Client: The target is a diguanylate cyclase from Thalassotalea marina, possibly just one domain of it, with this sequence: MTGLPNRKALFKRLEKQRADAITILYCDLDKFKAANDQHGHVIGDKLLKQFATNLQQKFGIENSYRLGGDEFIALYHLQFNENELITLRQELAMGLSEFKVGVSFGHHQLLPDETPDHGLHEADIMMYRDKTTREEQTIRAFPKKYRKVPREDST

The starting minibinder is: DQRRRNYDRMAERVRPVLNRYLDDVERGRTDGALDRLRRDLRDVGNDNREKIGDPEWMVEFYDRRRGYRADIHFAYNERTGRVDLPYLRIERQ

Co-folded model of the target and the binder:
Amino acid sequence: MTGLPNRKALFKRLEKQRADAITILYCDLDKFKAANDQHGHVIGDKLLKQFATNLQQKFGIENSYRLGGDEFIALYHLQFNENELITLRQELAMGLSEFKVGVSFGHHQLLPDETPDHGLHEADIMMYRDKTTREEQTIRAFPKKYRKVPREDST
Amino acid sequence: DQRRRNYDRMAERVRPVLNRYLDDVERGRTDGALDRLRRDLRDVGNDNREKIGDPEWMVEFYDRRRGYRADIHFAYNERTGRVDLPYLRIERQ
Repeated sequence: MTGLPNRKALFKRLEKQRADAITILYCDLDKFKAANDQHGHVIGDKLLKQFATNLQQKFGIENSYRLGGDEFIALYHLQFNENELITLRQELAMGLSEFKVGVSFGHHQLLPDETPDHGLHEADIMMYRDKTTREEQTIRAFPKKYRKVPREDST
Repeated sequence: DQRRRNYDRMAERVRPVLNRYLDDVERGRTDGALDRLRRDLRDVGNDNREKIGDPEWMVEFYDRRRGYRADIHFAYNERTGRVDLPYLRIERQ
């Protein structure tokens, strides 16, 4: 459906790891079940395909994997700073926000003596923490109305 | 519409900045935390200024788990060509 390699392919790739460090990005789609329930599975499949496209456009098909459902993995070699991670989330969420679907992710640099299972677990923990934090928040932005004398108010 | 989407994108750029600040505060790393928050918010404001278009705008944030509310006022300063923060309030509820 998405055309991405599966869990078996991911493990095969990670078991061949070299001396160069590789970073795991574990991704999940926020509110994907709700989008399926509200818009139907045809839209849900479209969202999965859109996310898969976003992922492989950013990291390449050879570094992008789908584990099942709405869980995805990307592999990369360089680290992102905080500002780059903000931008990354927006890039990966392209085309998803109109259905109120967002992206949660966690990253973990795989250590030389670390098993792929352990590295995936660490990235998953970080992704889950990202997801739960965002679920308990509301945020909005809006224009401030002008007056003859500027005032400091909430809307 | 596009104006609303620009505001929504702006808000989502502010969220991780606020989360970093709240994480620092909860872990007792308060030295310089407010200065870093102001710097990062100005960066978000400047990065989004052209798409927002309005000279002034607000961001409201609520974190139910931690019990915080933030209210942020962004204002474009035509003299400096940069976005200022005339008002920044973060309170524990």

Consultant: All structures and binding effects here are computed predictions, not laboratory measurements.

Client: What does D63V do to the binder?

Consultant: The mutant ranks about the same, so the starting design stays. Binder Asp63, on the first strand, hydrogen-bonds to target Gln137. Valine gives up that bond but lies against target Glu136 and Gln137, while binder Arg64 loses its salt bridge to Glu136. Either these polar contacts matter little or the new packing offsets them.

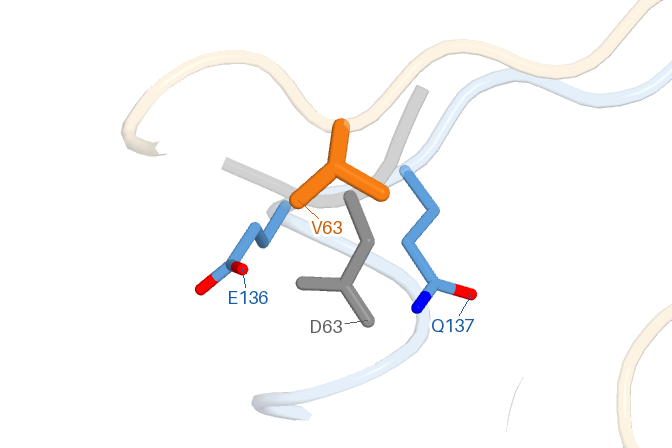
D63V beside target Glu136 and Gln137, with the old side chain gray, the new one orange and target residues blue. Here and below, any dashes link polar atoms that lie close in one sampled model; the text goes by what most predictions agree on, which may be fewer bonds.

Client: And R65Q?

Consultant: Predicted affinity is essentially unchanged, and the change is not kept. At this binder loop position, arginine and glutamine both rest against target Glu136. The arginine forms no salt bridge there, which may be why its charge is dispensable.

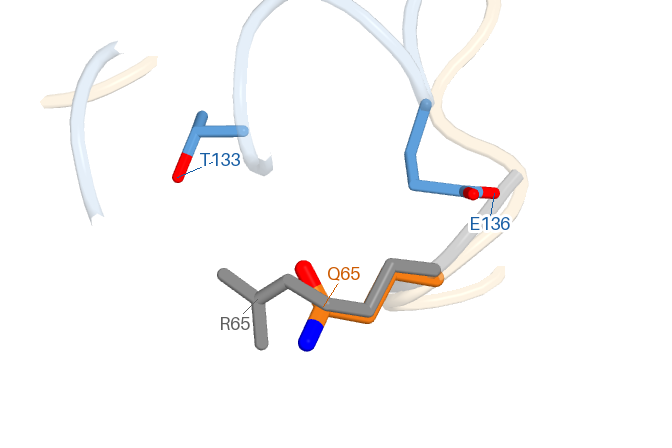
R65Q with target Thr133 and Glu136.

Client: How does M58H fare?

Consultant: It comes out about level with the starting design, which stays. Binder Met58 pairs its backbone with target Phe142 and lays its side chain against Phe142 and Lys144. Histidine keeps the Phe142 contacts but not the one with Lys144. The binder also shifts, its Tyr62 meeting target Thr132 and its Arg20 losing a salt bridge to target Glu82, so gains and losses may cancel.

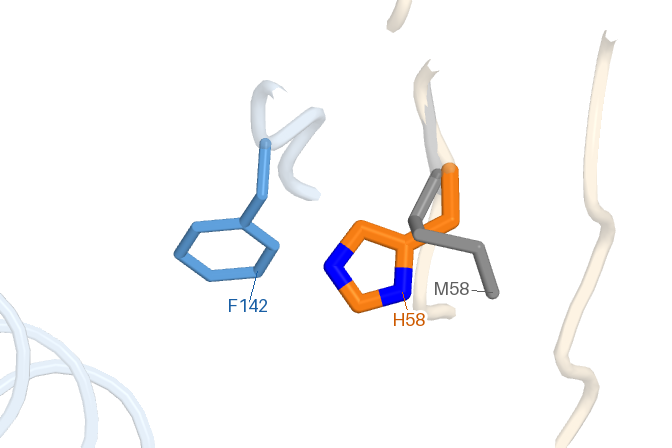
M58H at target Phe142, with the old binder overlaid on the new pose.

Client: What about V59S, next door?

Consultant: Predicted affinity decreases sharply. Val59, on the binder's first strand, sits against target Ile139 and Ala141, whereas the serine mutant has no reliably predicted placement. A small polar side chain probably covers this hydrophobic patch poorly, and serine also favors strands less than valine does. Valine stays.

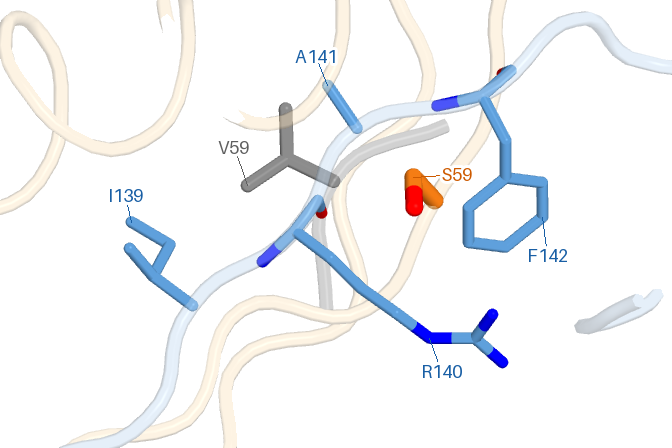
V59S overlaid on the earlier pose, with target Ile139, Arg140, Ala141 and Phe142.

Client: What happens with E12D/E60V/R64M?

Consultant: This mutant ranks worse and is dropped. In the starting design, each of these residues forms a salt bridge: binder Glu12 with target Arg134, binder Glu60 with target Arg140, and binder Arg64 with target Glu136. Shortening one side chain and neutralizing the others plausibly weakens that charge matching, but the mutant's pose is uncertain and no single change can be blamed.

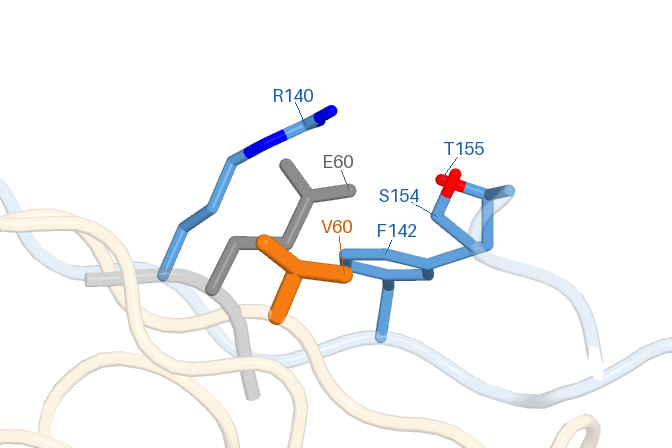
E60V overlaid on the earlier pose, near target Arg140 and Phe142.

Client: And N48Y?

Consultant: It is superior by the score and becomes the best design so far. The contacts don't explain why. Position 48 is on the binder's second helix, where neither asparagine nor tyrosine touches the target consistently, and binder Arg20 and Arg64 even lose their salt bridges to target Glu82 and Glu136.

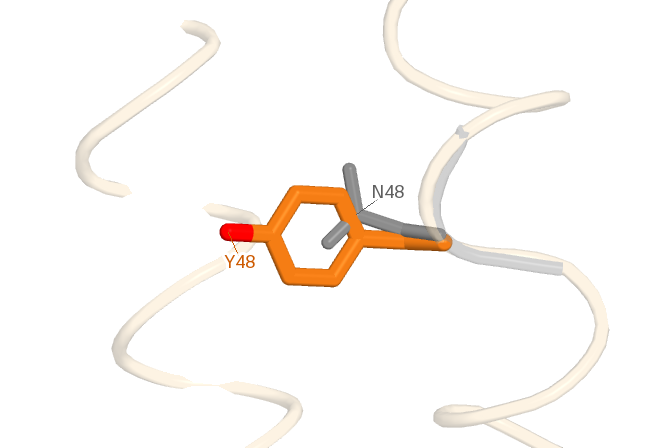
N48Y, with the old binder overlaid on the new pose and no target residue near enough to draw.

Client: With Tyr48 in the binder, what does M58G do?

Consultant: Predicted affinity decreases, so methionine stays. Glycine preserves the backbone hydrogen bond to target Phe142 but has no side chain to cover Phe142 and Lys144. That loss, perhaps along with a more flexible strand, seems to outweigh the salt bridges that binder Glu12 and Arg64 regain.

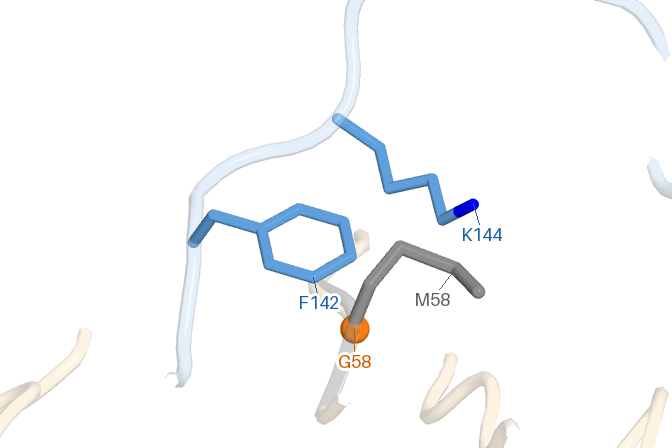
M58G by target Phe142 and Lys144, with the old binder overlaid on the new pose.

Client: How about N19Y/E60D/F61L?

Consultant: It ranks far worse and is discarded. In the best design so far, binder Asn19 hydrogen-bonds to target Gln137, binder Glu60 pairs with target Arg140, and binder Phe61 covers target Gln137 and Ile139. The mutant cannot be placed with confidence. A bulky tyrosine, a shorter acid and a missing aromatic ring could each disturb the fit along this target strand.

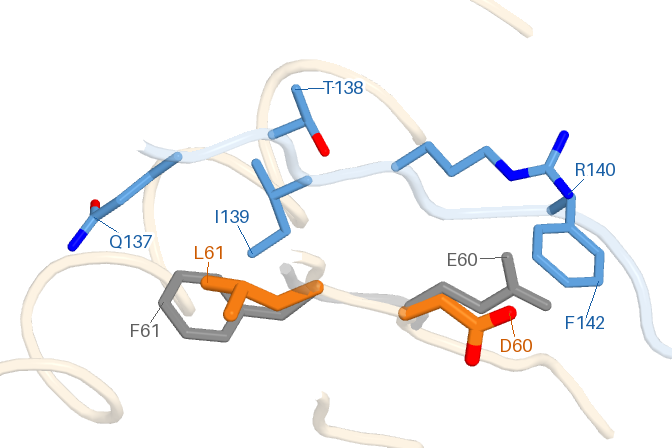
E60D/F61L overlaid on the earlier pose, with target Gln137, Ile139, Arg140 and Phe142.

Client: What comes of A11R/F61M/R64H?

Consultant: This one is far inferior by the score, and nothing is kept. Binder Ala11, on the first helix, fits against target Ile139 and Arg140, where arginine might bring crowding and repulsion. Binder Phe61 also contacts Ile139, and binder Arg64 hydrogen-bonds to the target backbone at Thr133 and Glu136. With no dependable pose and all three changed together, the cause remains open.

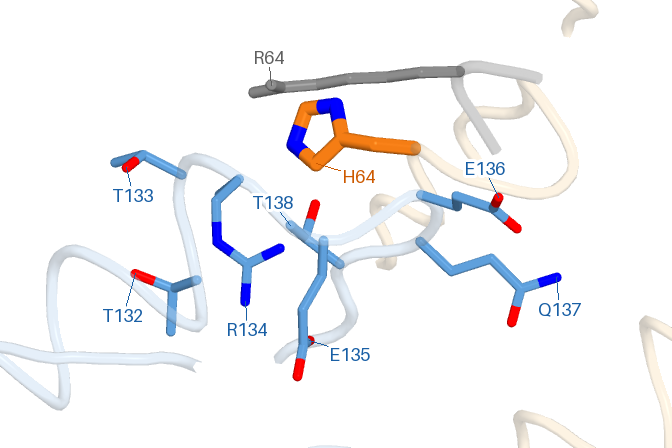
R64H overlaid on the earlier pose, with target Thr132 through Thr138.

Client: And P16D?

Consultant: Predicted affinity increases, and the change is carried forward. Binder Pro16 has no consistent target contact in the preceding design, but aspartate forms a salt bridge with target Arg89. Nearby, binder Glu12 pairs with target Arg134 and binder Arg20 reaches target Ile86. The new charge pair is a likely reason, and removing a proline may also steady the first helix.

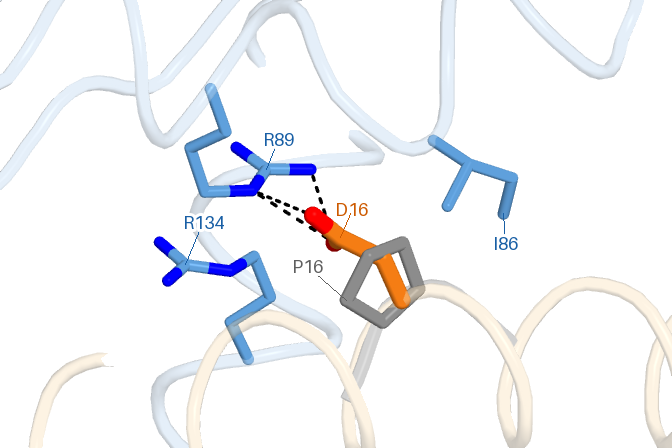
P16D with target Ile86, Arg89 and Arg134, the old binder overlaid on the new pose.

Client: What does Y7W do?

Consultant: It ranks worse, so tyrosine stays. From the binder's first helix, either ring lies against target Ala141, Phe142 and Pro143, and the only contact lost is between binder Arg20 and target Ile86. The larger ring may nudge the helix, but the contacts give no clear explanation.

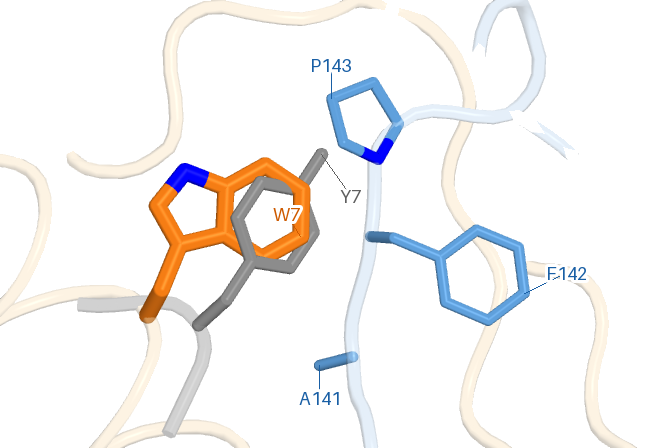
Y7W against target Ala141, Phe142 and Pro143.

Client: How does R15S turn out?

Consultant: There is a large decrease in predicted affinity, and arginine is retained. Binder Arg15 stretches along target Arg134 and Ile139 and hydrogen-bonds to target Gln137. Serine only grazes Gln137 and Ile139, and the salt bridge from binder Glu12 to Arg134 also goes. Arginine's reach appears to be worth much more than the cost of sitting near another positive charge.

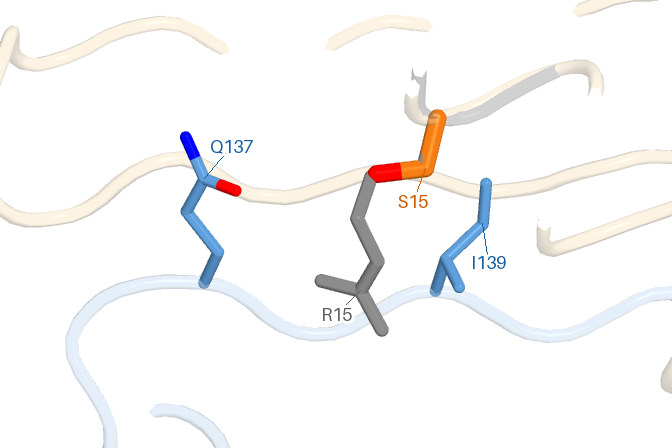
R15S near target Gln137 and Ile139, with the old binder overlaid on the new pose.

Client: What about R20L/E56A?

Consultant: The pair ranks far worse and is not adopted. Binder Arg20 contacts target Glu82 and Ile86, forming a salt bridge with the former, while leucine merely touches Glu82. At binder position 56, alanine keeps glutamate's backbone bond and packing with target Lys144, but binder His73 loses touch with that lysine. The lost salt bridge or the missing negative charge near Lys144 could be responsible.

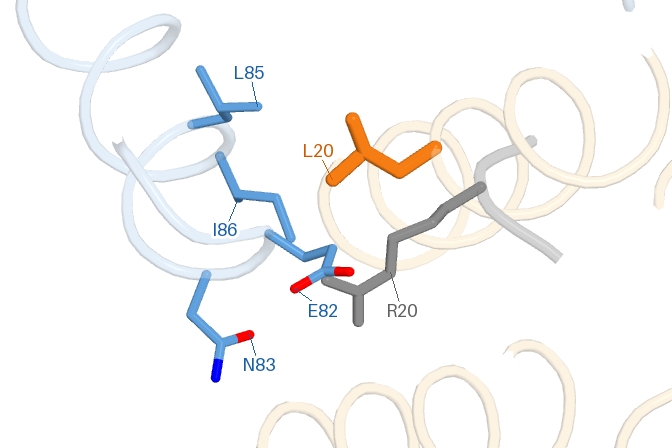
R20L with target Glu82, Asn83, Leu85 and Ile86.

Client: And D16E/R20L/E56D?

Consultant: This mutant ranks better, and all three changes enter the best design so far. Binder Glu16 keeps the salt bridge to target Arg89 and adds contact with Ile86. Binder Leu20 gives up arginine's salt bridge but nestles against target Glu82, Leu85 and Ile86, and binder Asp56 holds the same contacts with target Lys144. Leucine at 20 is therefore acceptable in this setting, perhaps because it reaches the hydrophobic side chains of the target helix, though no change earns the credit alone.

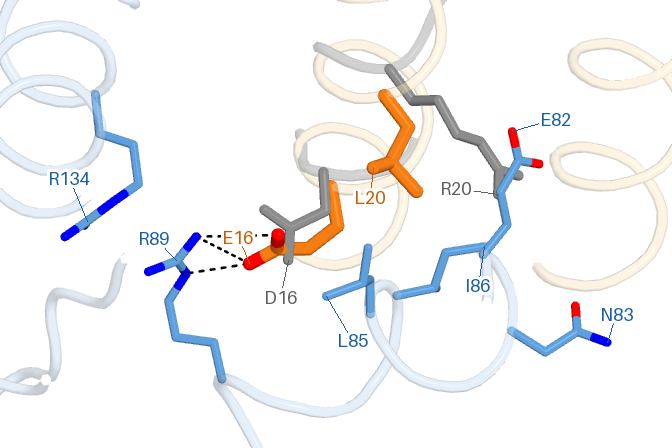
D16E/R20L with target Glu82, Leu85, Ile86 and Arg89.

Client: What is the result of E16D/V17A?

Consultant: Predicted affinity increases, so both are kept. Binder Asp16 still touches target Ile86 and pairs with Arg89, while binder Ala17 hardly reaches the Ile86 that valine rested against. New contacts appear from binder Arg13 to the backbone of target Ile86, binder Arg36 to target Glu82, and binder Tyr48 to target Gln90. Smaller side chains may let the helices settle together, but the two effects cannot be separated.

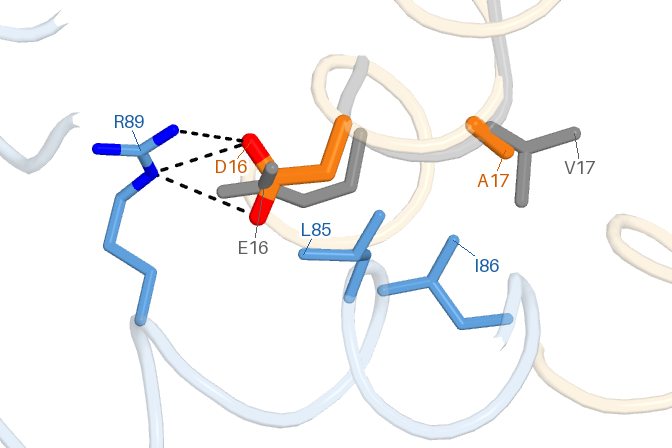
E16D/V17A with target Leu85, Ile86 and Arg89.

Client: How does D56E/M58Y/E60D do?

Consultant: By the score it is much inferior, and it is set aside. Binder Glu56 gains a salt bridge to target Lys144, and binder Tyr58 adds contact with target Arg147. However, binder Asp60 loses glutamate's salt bridge and packing with target Arg140, though the backbone bond survives, and binder Leu20 leaves target Leu85. The shorter acid at 60 is a plausible but unproven cause. Added contacts do not guarantee a better design.

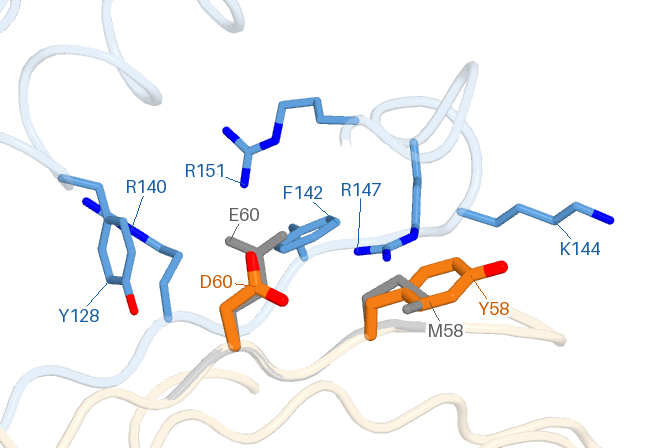
M58Y/E60D with target Arg140, Phe142, Lys144 and Arg147, the old binder overlaid on the new pose.

Client: And L20F?

Consultant: It ranks worse, so leucine stays. Binder Leu20 contacts target Glu82 and Leu85, and phenylalanine adds Ile86. Yet binder Arg13 loses its hydrogen bond to the Ile86 backbone, and binder Arg36 no longer rests against Glu82. The ring may be too bulky for the helices to sit as before.

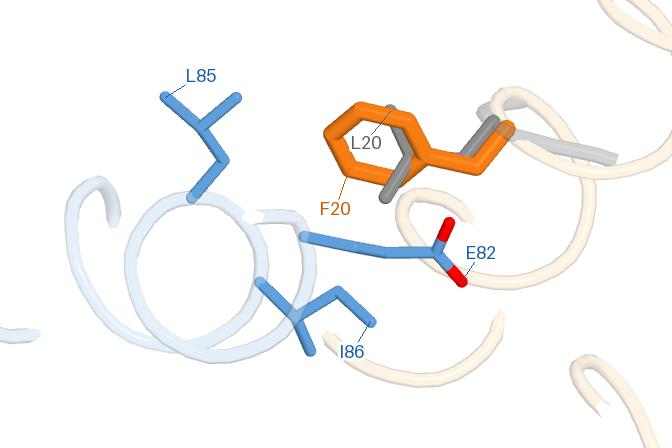
L20F with target Glu82, Leu85 and Ile86.

Client: What about L20I/H73L?

Consultant: Predicted affinity decreases greatly, and neither change is kept. Unlike leucine, binder Ile20 makes no lasting target contact, while Leu73 on the binder's second strand touches target Lys144 as histidine does. The binder shifts, and its Asp16 loses both target Ile86 and Arg89. Isoleucine branches close to the backbone and may suit this helix poorly, but H73L could also contribute.

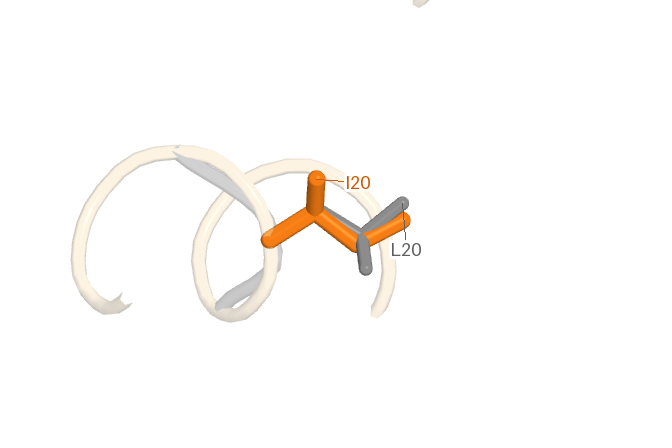
L20I, with the old binder overlaid on the new pose and no target residue near enough to draw.

Client: Which design is best overall?

Consultant: The one carrying P16D/V17A/R20L/N48Y/E56D ranks far better than the start and has a confidently predicted interface. Its sequence is: DQRRRNYDRMAERVRDALNLYLDDVERGRTDGALDRLRRDLRDVGNDYREKIGDPDWMVEFYDRRRGYRADIHFAYNERTGRVDLPYLRIERQ

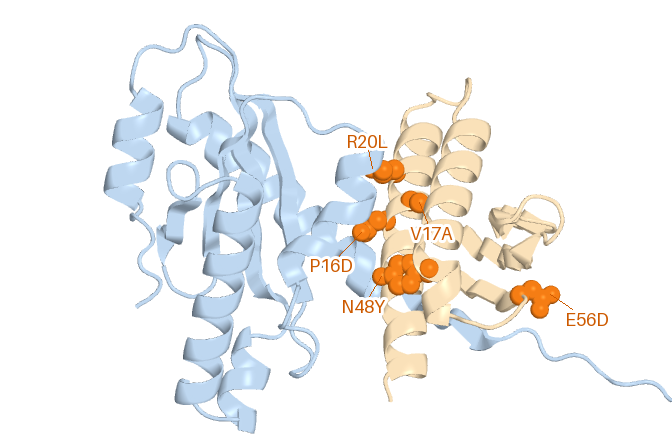
The final complex, with the target pale blue, the binder pale orange and side chains that differ from the start as orange spheres.

Client: So what does this target want from a binder?

Consultant: The predictions favor a binder strand that pairs its backbone with the target from Glu136 to Lys144. Along that binder strand, they favor a hydrophobic Val59 against target Ile139 and Ala141, and methionine or histidine at 58 to cover target Phe142. Binder Phe61, an acid at 56 and a Glu60 long enough to reach target Arg140 also look useful, though that evidence comes only from combined changes. Binder positions 63 and 65 appear more tolerant.

On the binder's first helix, they favor tyrosine at 7, the long Arg15 reaching target Gln137 and Ile139, and an acid at 16 facing target Arg89. Binder Ala17 and Leu20 suit the target helix in the combinations kept, and binder Tyr48 helps for unclear reasons.

They argue against serine at binder positions 15 or 59, glycine at 58, tryptophan at 7 and phenylalanine at 20. Less certainly, they also disfavor aspartate at 60 and isoleucine at 20.